# Varying a nanobody against Acinetobacter PhoH

The surface this nanobody covers on PhoH, a phosphate starvation-inducible protein from Acinetobacter, is largely helical and rich in arginine, with a methionine and a lysine toward one end. Arginine offers a binder two things: a charged tip for pairing with acids, and a long stem for nonpolar contact.

Target sequence: MTAAIRRTVAFPGISVERLKSMLGAYNGHLKQIEQRLDVNISHRGDSFYIDGELEAVERAEGLLQRLRMQKPNSLNKSVPIRLRFI

Starting nanobody: EVQLAESGGGLVEPGGSLRLSCAASGRVDSNTELGWGRQAPGKQRELVATIASDGDANYVDSVKGRFTISRDNAKNTVYLQMNSLKPEDTAVYYCNAYDTSEDPDAPPSWGQGTQVTVSS

Co-folded model of the target and the binder:
Amino acid sequence: MTAAIRRTVAFPGISVERLKSMLGAYNGHLKQIEQRLDVNISHRGDSFYIDGELEAVERAEGLLQRLRMQKPNSLNKSVPIRLRFI
Amino acid sequence: EVQLAESGGGLVEPGGSLRLSCAASGRVDSNTELGWGRQAPGKQRELVATIASDGDANYVDSVKGRFTISRDNAKNTVYLQMNSLKPEDTAVYYCNAYDTSEDPDAPPSWGQGTQVTVSS
């Protein structure tokens, strides 16, 4: 892998509460995605910027969209991001 | 692997209703989350609603109260009842299956899509 791409994933109209739940404490959910998939994720407002190899970026985008869908606190501690990690 | 076949799209006037159906076949079990996404012209595909095998449903805010996802596990079929349709709901709607029980990084499967057009 020698070329990185950047993909923007926007969630227009997302509430502050949903965004906080999605990120987890200290952006813990984003850090897990970055480590597992070898991508860099930054965010500003309701937009996320994912840098990495194409396949990894596509998987990360899918995980972000599913995190957005999960109810707050339904991400229990035994399965913190069930849809993307063991 | 999962095969997905959508049906039920069409042209409808604002305020109208449509019901989408998706037949899922192949490896579909209690670990498979089914759902619907949509892609409007010029926009990214977004998830709209998901439903777990136990019936637990989630929706994006823009469709809550208007759309209802349901699932018939005996038929491996997922439905999206869309009421009070608005022009901004116009999109290609895709059926979706997601299962990370064997591969935690598995991407979702998507169907071929069915067009929904809300226009007067």

All structures and binding effects described here come from prediction, not measurement. Residues are numbered sequentially along each chain, not by an antibody scheme.

At the start, binder E33, N96 and Y98 surround target R66, supplying a salt bridge, a hydrogen bond and packing, respectively. Binder framework residue L47 lies against target Q65, R66 and M69. In CDR2, D56 pairs with target K71, while in CDR3, D105 pairs with target R36. Each variant is made from, and compared with, the best design so far, called the parent sequence.

## A57Y

Against the parent sequence, the predicted binding outcome for A57Y is a wash. This CDR2 residue hydrogen-bonds to target K71 through its backbone, which tyrosine does just as alanine does. Elsewhere, binder Q44 gains contact with target V9, while binder V60 and P104 lose some packing. The change is not kept.

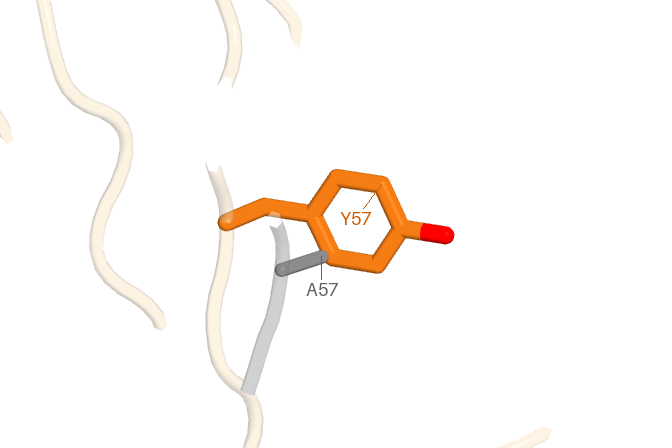
A57Y, with the old side chain gray and the new one orange; target residues, blue in close-ups, are too distant to appear here. Only one of the repeated predictions is pictured each time, with dashes for its possible hydrogen bonds; the text goes by what most predictions agree on, which may be fewer bonds.

## Y59R, Y98I and T100G

For this binder, Y59R, Y98I and T100G together are predicted to be binding-neutral. Isoleucine takes over tyrosine's packing against target R66, and the other two positions remain peripheral. Salt bridges form with target R18, R59 and R68, but binder N96 loses its hydrogen bond to target R66, so gains and losses may cancel. The parent sequence stands.

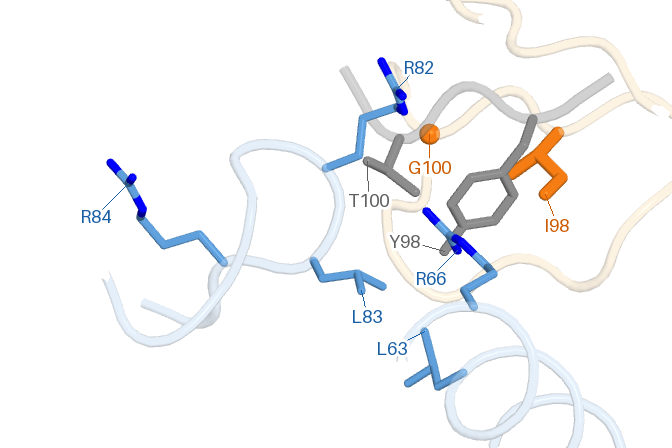
Y98I and T100G, with target L63, R66, R82 and R84.

## N58L, Y59L and T100M

When N58L, Y59L and T100M are modeled, the complex is destabilized, and the variant is dropped. No reliable pose emerges, so its contacts are unknown. Of the replaced residues, only N58 sits firmly against the target, at M69 and K71, making it a plausible but unproven source of the loss.

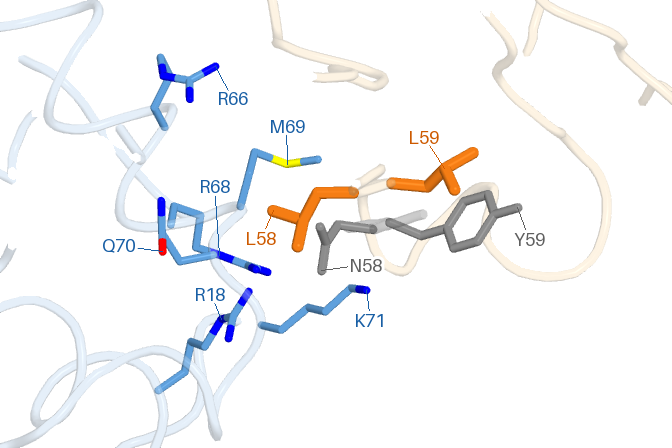
N58L and Y59L, with target R68, M69, Q70 and K71.

## N58W

With N58W alone, the binder is predicted to hold the target less firmly. The compact, polar asparagine fits against target M69 and K71, whereas the tryptophan variant cannot be placed with confidence. This site may depend on asparagine's particular size and polarity. N58 stays.

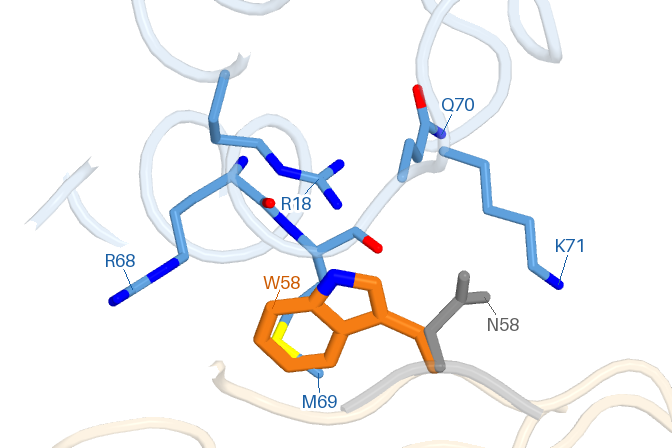
N58W laid onto the parent pose, near target R68, M69, Q70 and K71.

## T32I and P104F

Computed binding for the T32I and P104F variant parallels that of the parent sequence. Binder position 32 has no lasting contact either way. Where P104 touches target R36 and I86, phenylalanine reaches R36, L63 and L83. However, the binder shifts, breaking the bonds from its N96 to target R66 and from its D105 to target R36, which may offset the new packing. Neither change is kept.

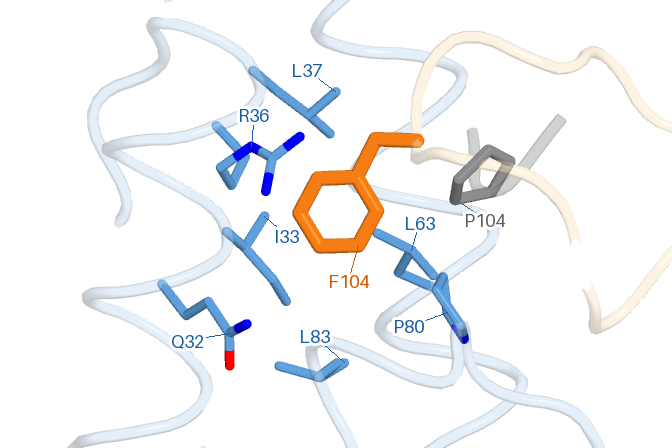
P104F among target R36, L37, L63 and L83.

## A106Y

Here is what A106Y does to this binder: it raises predicted affinity. Alanine only grazes target R59, while the tyrosine residue hydrogen-bonds to it through its backbone. The binder also repositions: its Q44 and Y98 bond to the backbones of target T8 and R59, and its E46 pairs with target R68, although its N58 and P104 give up some packing.

Because the new bond at position 106 uses the main chain, the benefit may come from how the loop and framework settle. A106Y joins the parent sequence.

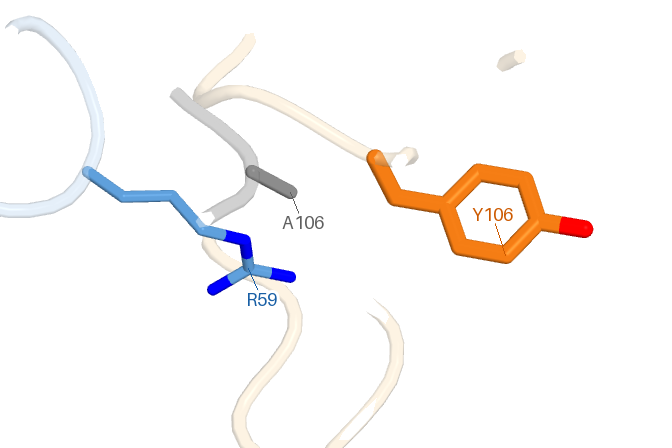
A106Y beside target R59, with the old binder laid onto the new pose.

## E102D, P104F and Y106F

Compared with the new parent sequence, E102D, P104F and Y106F amount to a predicted loss. The shorter acid at position 102 no longer forms a salt bridge with target R36, and position 106 loses its hold on target R59. Binder F104 nestles against target I33, R36, L37 and L63, but the altered pose sacrifices polar links from binder Q44, E46 and N96. The added packing apparently cannot compensate, and the variant is set aside.

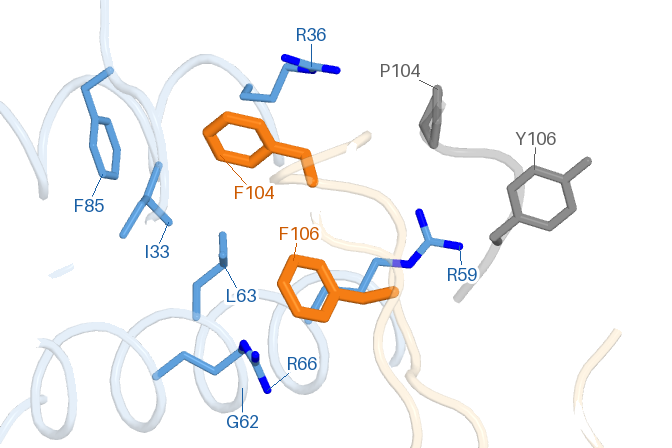
P104F and Y106F near target I33, R36, R59 and L63, with the old binder laid onto the new pose.

## N58I, N96Y and D105N

Together, N58I, N96Y and D105N greatly hinder predicted binding and are discarded. No dependable pose remains. D105N should relieve repulsion from target E55, but the other changes remove asparagines that hydrogen-bond to target K71 and R66. Losing those bonds may outweigh any relief.

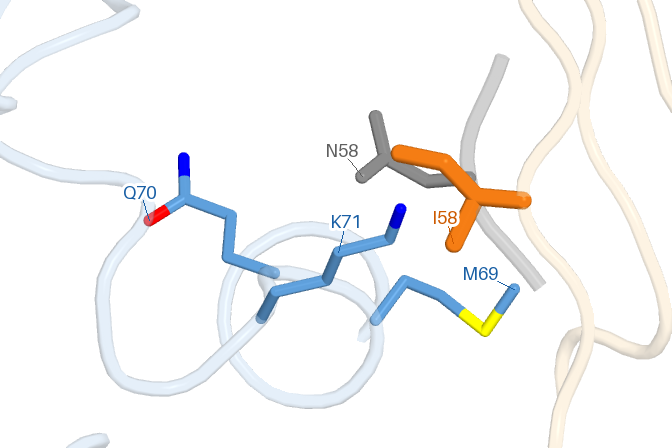
N58I, with target M69, Q70 and K71.

## D56L and N58S

Modeling D56L with N58S strongly destabilizes the complex and leaves its arrangement uncertain. In the parent sequence, both positions grip target K71, one by a salt bridge and one by a hydrogen bond. Leucine has no charge to offer, and serine may be too short to replace asparagine. Both original residues stay.

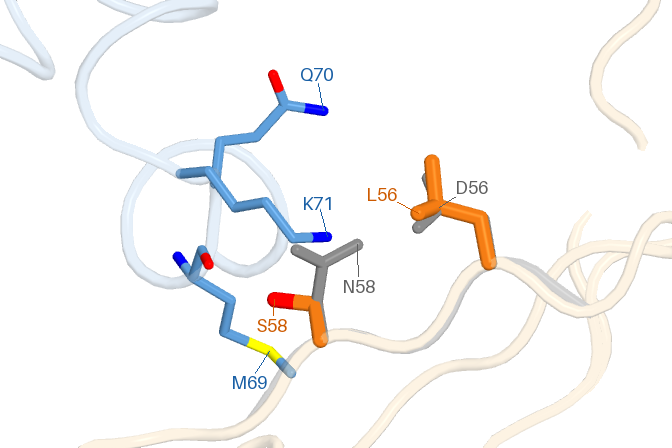
D56L and N58S laid onto the parent pose, beside target M69, Q70 and K71.

## Y98K

With Y98K, the binder is expected to hold the target far less firmly. The tyrosine bonds to the backbone of target R59 and rests against target G62, L63 and R66. The lysine variant has no trustworthy pose. In this version of the loop, giving up the ring's contacts while adding positive charge near an arginine seems costly. The parent sequence is unchanged.

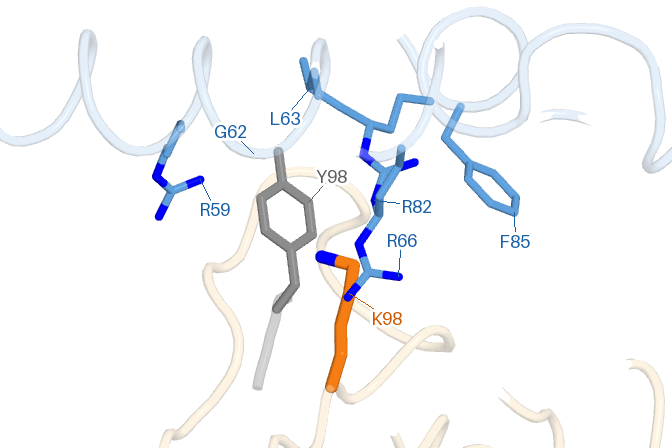
Y98K, with target R59, G62, L63 and R66.

## N58I, N96L and P104A

The variant carrying N58I, N96L and P104A falls far short of the parent sequence in predicted binding and is dropped. Its placement is unresolved. Binder P104 has only glancing contacts to lose, so suspicion falls on the two asparagines, whose nonpolar replacements cannot make side-chain hydrogen bonds to target K71 and R66.

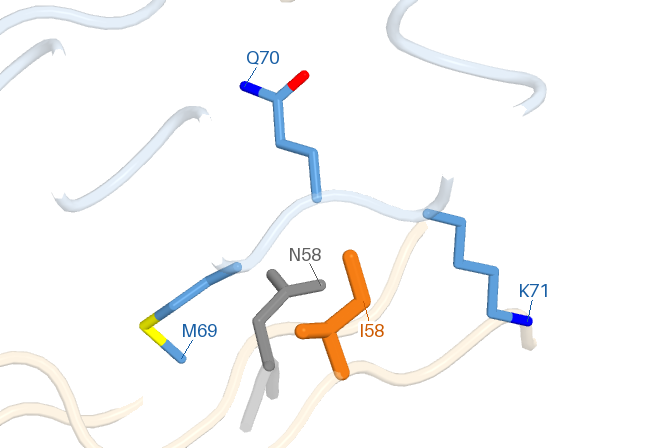
N58I near target M69, Q70 and K71.

## Y98E and Y106F

The effect of Y98E with Y106F is to lower predicted affinity. Glutamate forms salt bridges with target R66 and R82, but lacks tyrosine's contacts with target R59, G62 and L63. Binder F106 makes no stable contact, and binder Q44 and P108 let go of target T8 and E58. Complementary charge is evidently not enough in this pair, which is not kept.

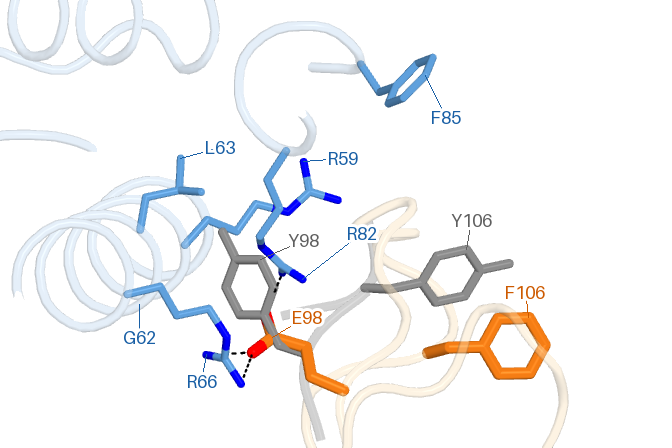
Y98E and Y106F, with target R59, L63, R66 and R82.

## T100S, P104I and Y106F

The computed outcome for T100S, P104I and Y106F is a loss against the parent sequence. Isoleucine gains packing against target R36 and L37, while serine merely brushes target R84. Position 106 again loses its bond to target R59, and binder E46 and P108 part from target R68 and E58. Y106F is a recurring suspect, although it has not been tested alone. The variant is dropped.

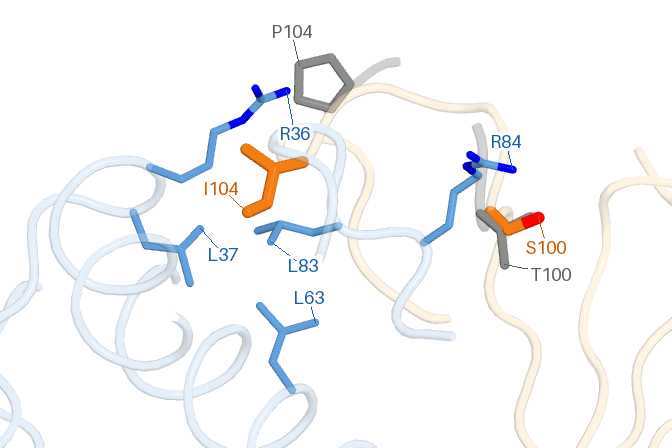
P104I and T100S near target R36, L37 and R84, with the old binder laid onto the new pose.

## E33R, Y98N and Y106E

For this binder, E33R, Y98N and Y106E are predicted to hinder binding severely, with no clear pose. E33R turns a salt-bridge partner of target R66 into a like charge, while the other changes remove tyrosines that engage target R59. Any of these could contribute, and none is retained.

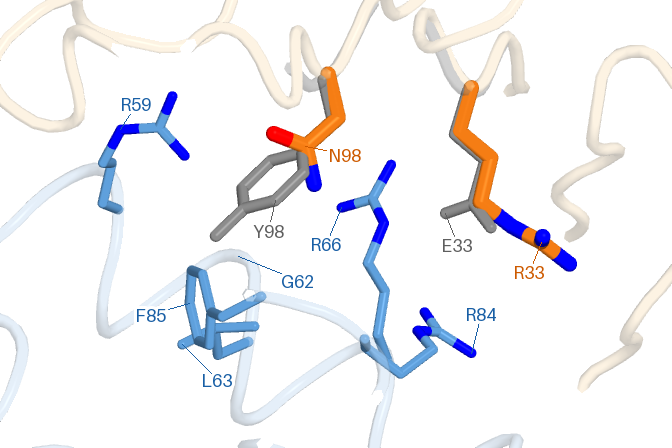
E33R and Y98N laid onto the parent pose, with target R59, G62, L63 and R66.

## N58E, Y59W and S101D

When N58E, Y59W and S101D are modeled, the complex is greatly destabilized. An acid near target K71 looks attractive, but it replaces an asparagine that already bonds to that lysine and lies against target M69. Binder Y59 and S101 hardly meet the target. Without a credible pose the cause remains open, and the parent sequence stands.

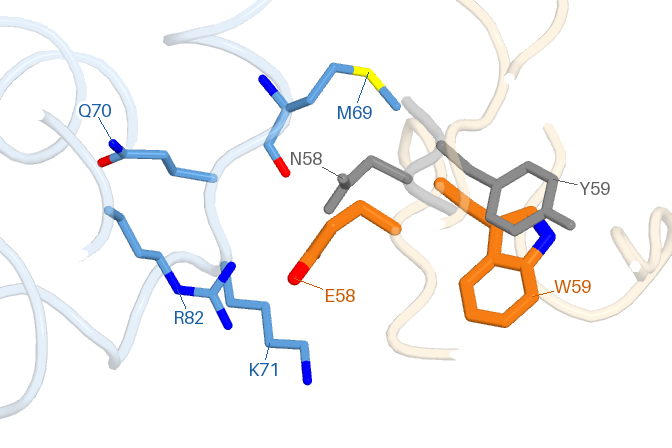
N58E and Y59W, with target M69, Q70, K71 and R82.

## A57Y, Y98K and D105S

With A57Y, Y98K and D105S, the binder is predicted to hold the target more firmly. D105S removes a negative charge near target E55, and in a shifted pose the serine fits against target L37, R59 and L63 and hydrogen-bonds to R59. Binder Y57 keeps its backbone bond to target K71 and adds packing there. Binder K98 lies along target R66 despite their like charges, while binder N96 loses its bond to that arginine.

A57Y is neutral in the starting design and Y98K alone is strongly unfavorable, so D105S may be what accommodates the lysine, though no variant isolates it. A change's effect can depend heavily on its neighbors. All three enter the parent sequence.

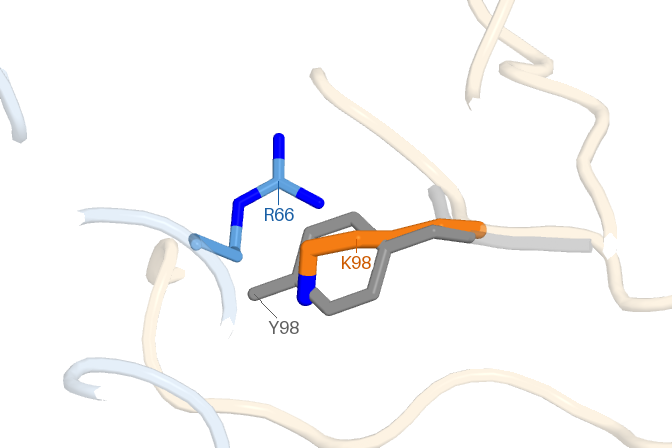
Y98K beside target R66, with the old binder laid onto the new pose.

## K98W, D103A and P104Y

The K98W, D103A and P104Y variant greatly underperforms the parent sequence in predicted binding. Tryptophan removes the like charge beside target R66 and also touches target L63, while position 103 stays marginal. Unlike proline, binder Y104 spreads across target R36, L37, L63 and I81 through L83. Yet the binder moves, and its S105 loses its hold on target R59 and L63. The bulky rings may displace a better-fitting arrangement, and the variant is rejected.

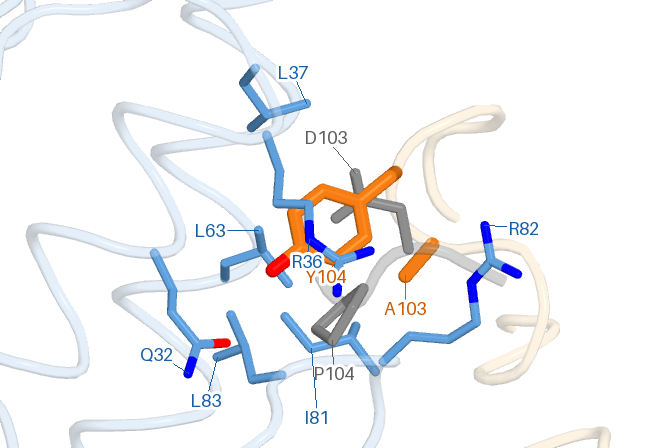
P104Y and D103A near target R36, L37, L63 and L83, with the old binder laid onto the new pose.

## E102R and P107L

Here is what E102R and P107L do together: they raise computed affinity. Binder position 102 has no persistent contact before or after. At position 107, proline only skims target R59, whereas leucine rests against both E58 and R59 of the target, probably along their nonpolar stems. That is the visible gain, though charge or loop flexibility could also contribute. Both changes are carried forward.

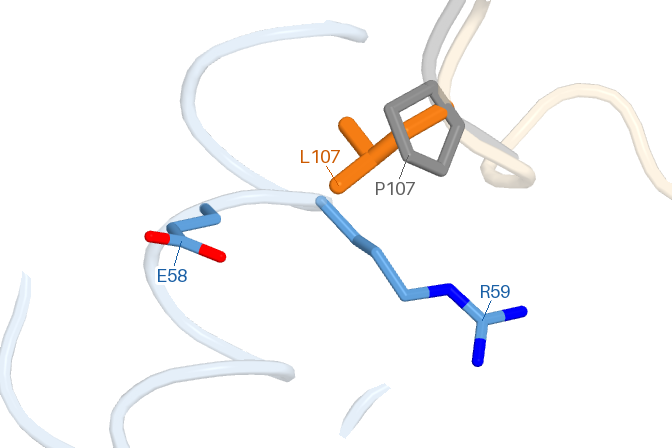
P107L, with target E58 and R59.

## L107Y

Relative to the parent sequence, the predicted outcome for L107Y is a large loss. Leucine's packing against target E58 and R59 disappears, and tyrosine finds no lasting contact in its place. The longer, rigid ring probably fits this spot poorly. Leucine stays.

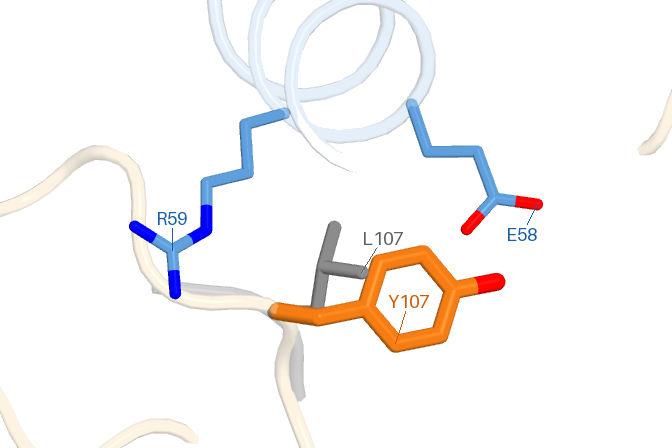
L107Y, with target E58 and R59.

## The resulting design and what the target favors

The best design carries A57Y, Y98K, E102R, D105S, A106Y and P107L. It is predicted to bind far better than the starting nanobody, with a confidently modeled interface.

Final sequence: EVQLAESGGGLVEPGGSLRLSCAASGRVDSNTELGWGRQAPGKQRELVATIASDGDYNYVDSVKGRFTISRDNAKNTVYLQMNSLKPEDTAVYYCNAKDTSRDPSYLPSWGQGTQVTVSS

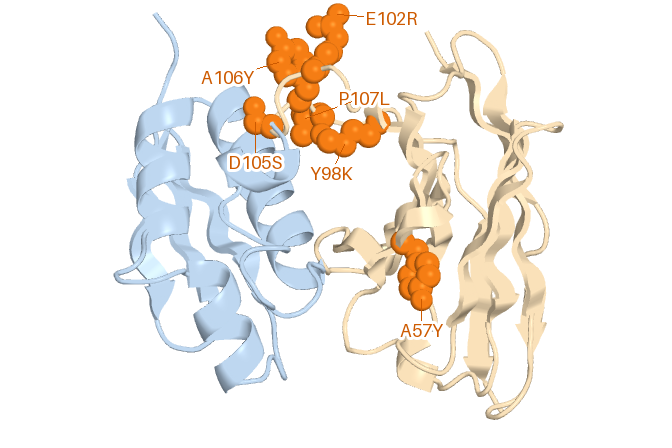
The whole final complex, with the target pale blue, the binder pale orange and side chains that differ from the start as orange spheres.

The predictions favor a binder that meets this target's basic residues with well-placed acids. Binder E33, E46, D56, D61 and D103 pair with target R66, R68, K71, R18 and R36, respectively. The framework also takes part, with nonpolar L47 against target Q65, R66 and M69, and Q44 at target V9 and A10. In CDR2, asparagine is favored at position 58: every variant replacing it fares worse, although only N58W does so as a single change.

In CDR3, the favored arrangement gathers around target R59: a small, uncharged serine at 105, tyrosine at 106 and leucine at 107. Binder position 98 supplies packing against target R66, with lysine favored only alongside A57Y and D105S.

The predictions argue against tyrosine at 107, and against combinations that remove the acid at 33 or 56 or replace Y106. Larger hydrophobic residues at 104 add contacts, yet no variant carrying one improves predicted binding. New packing seems most useful here when the binder's polar links to the target are preserved or replaced.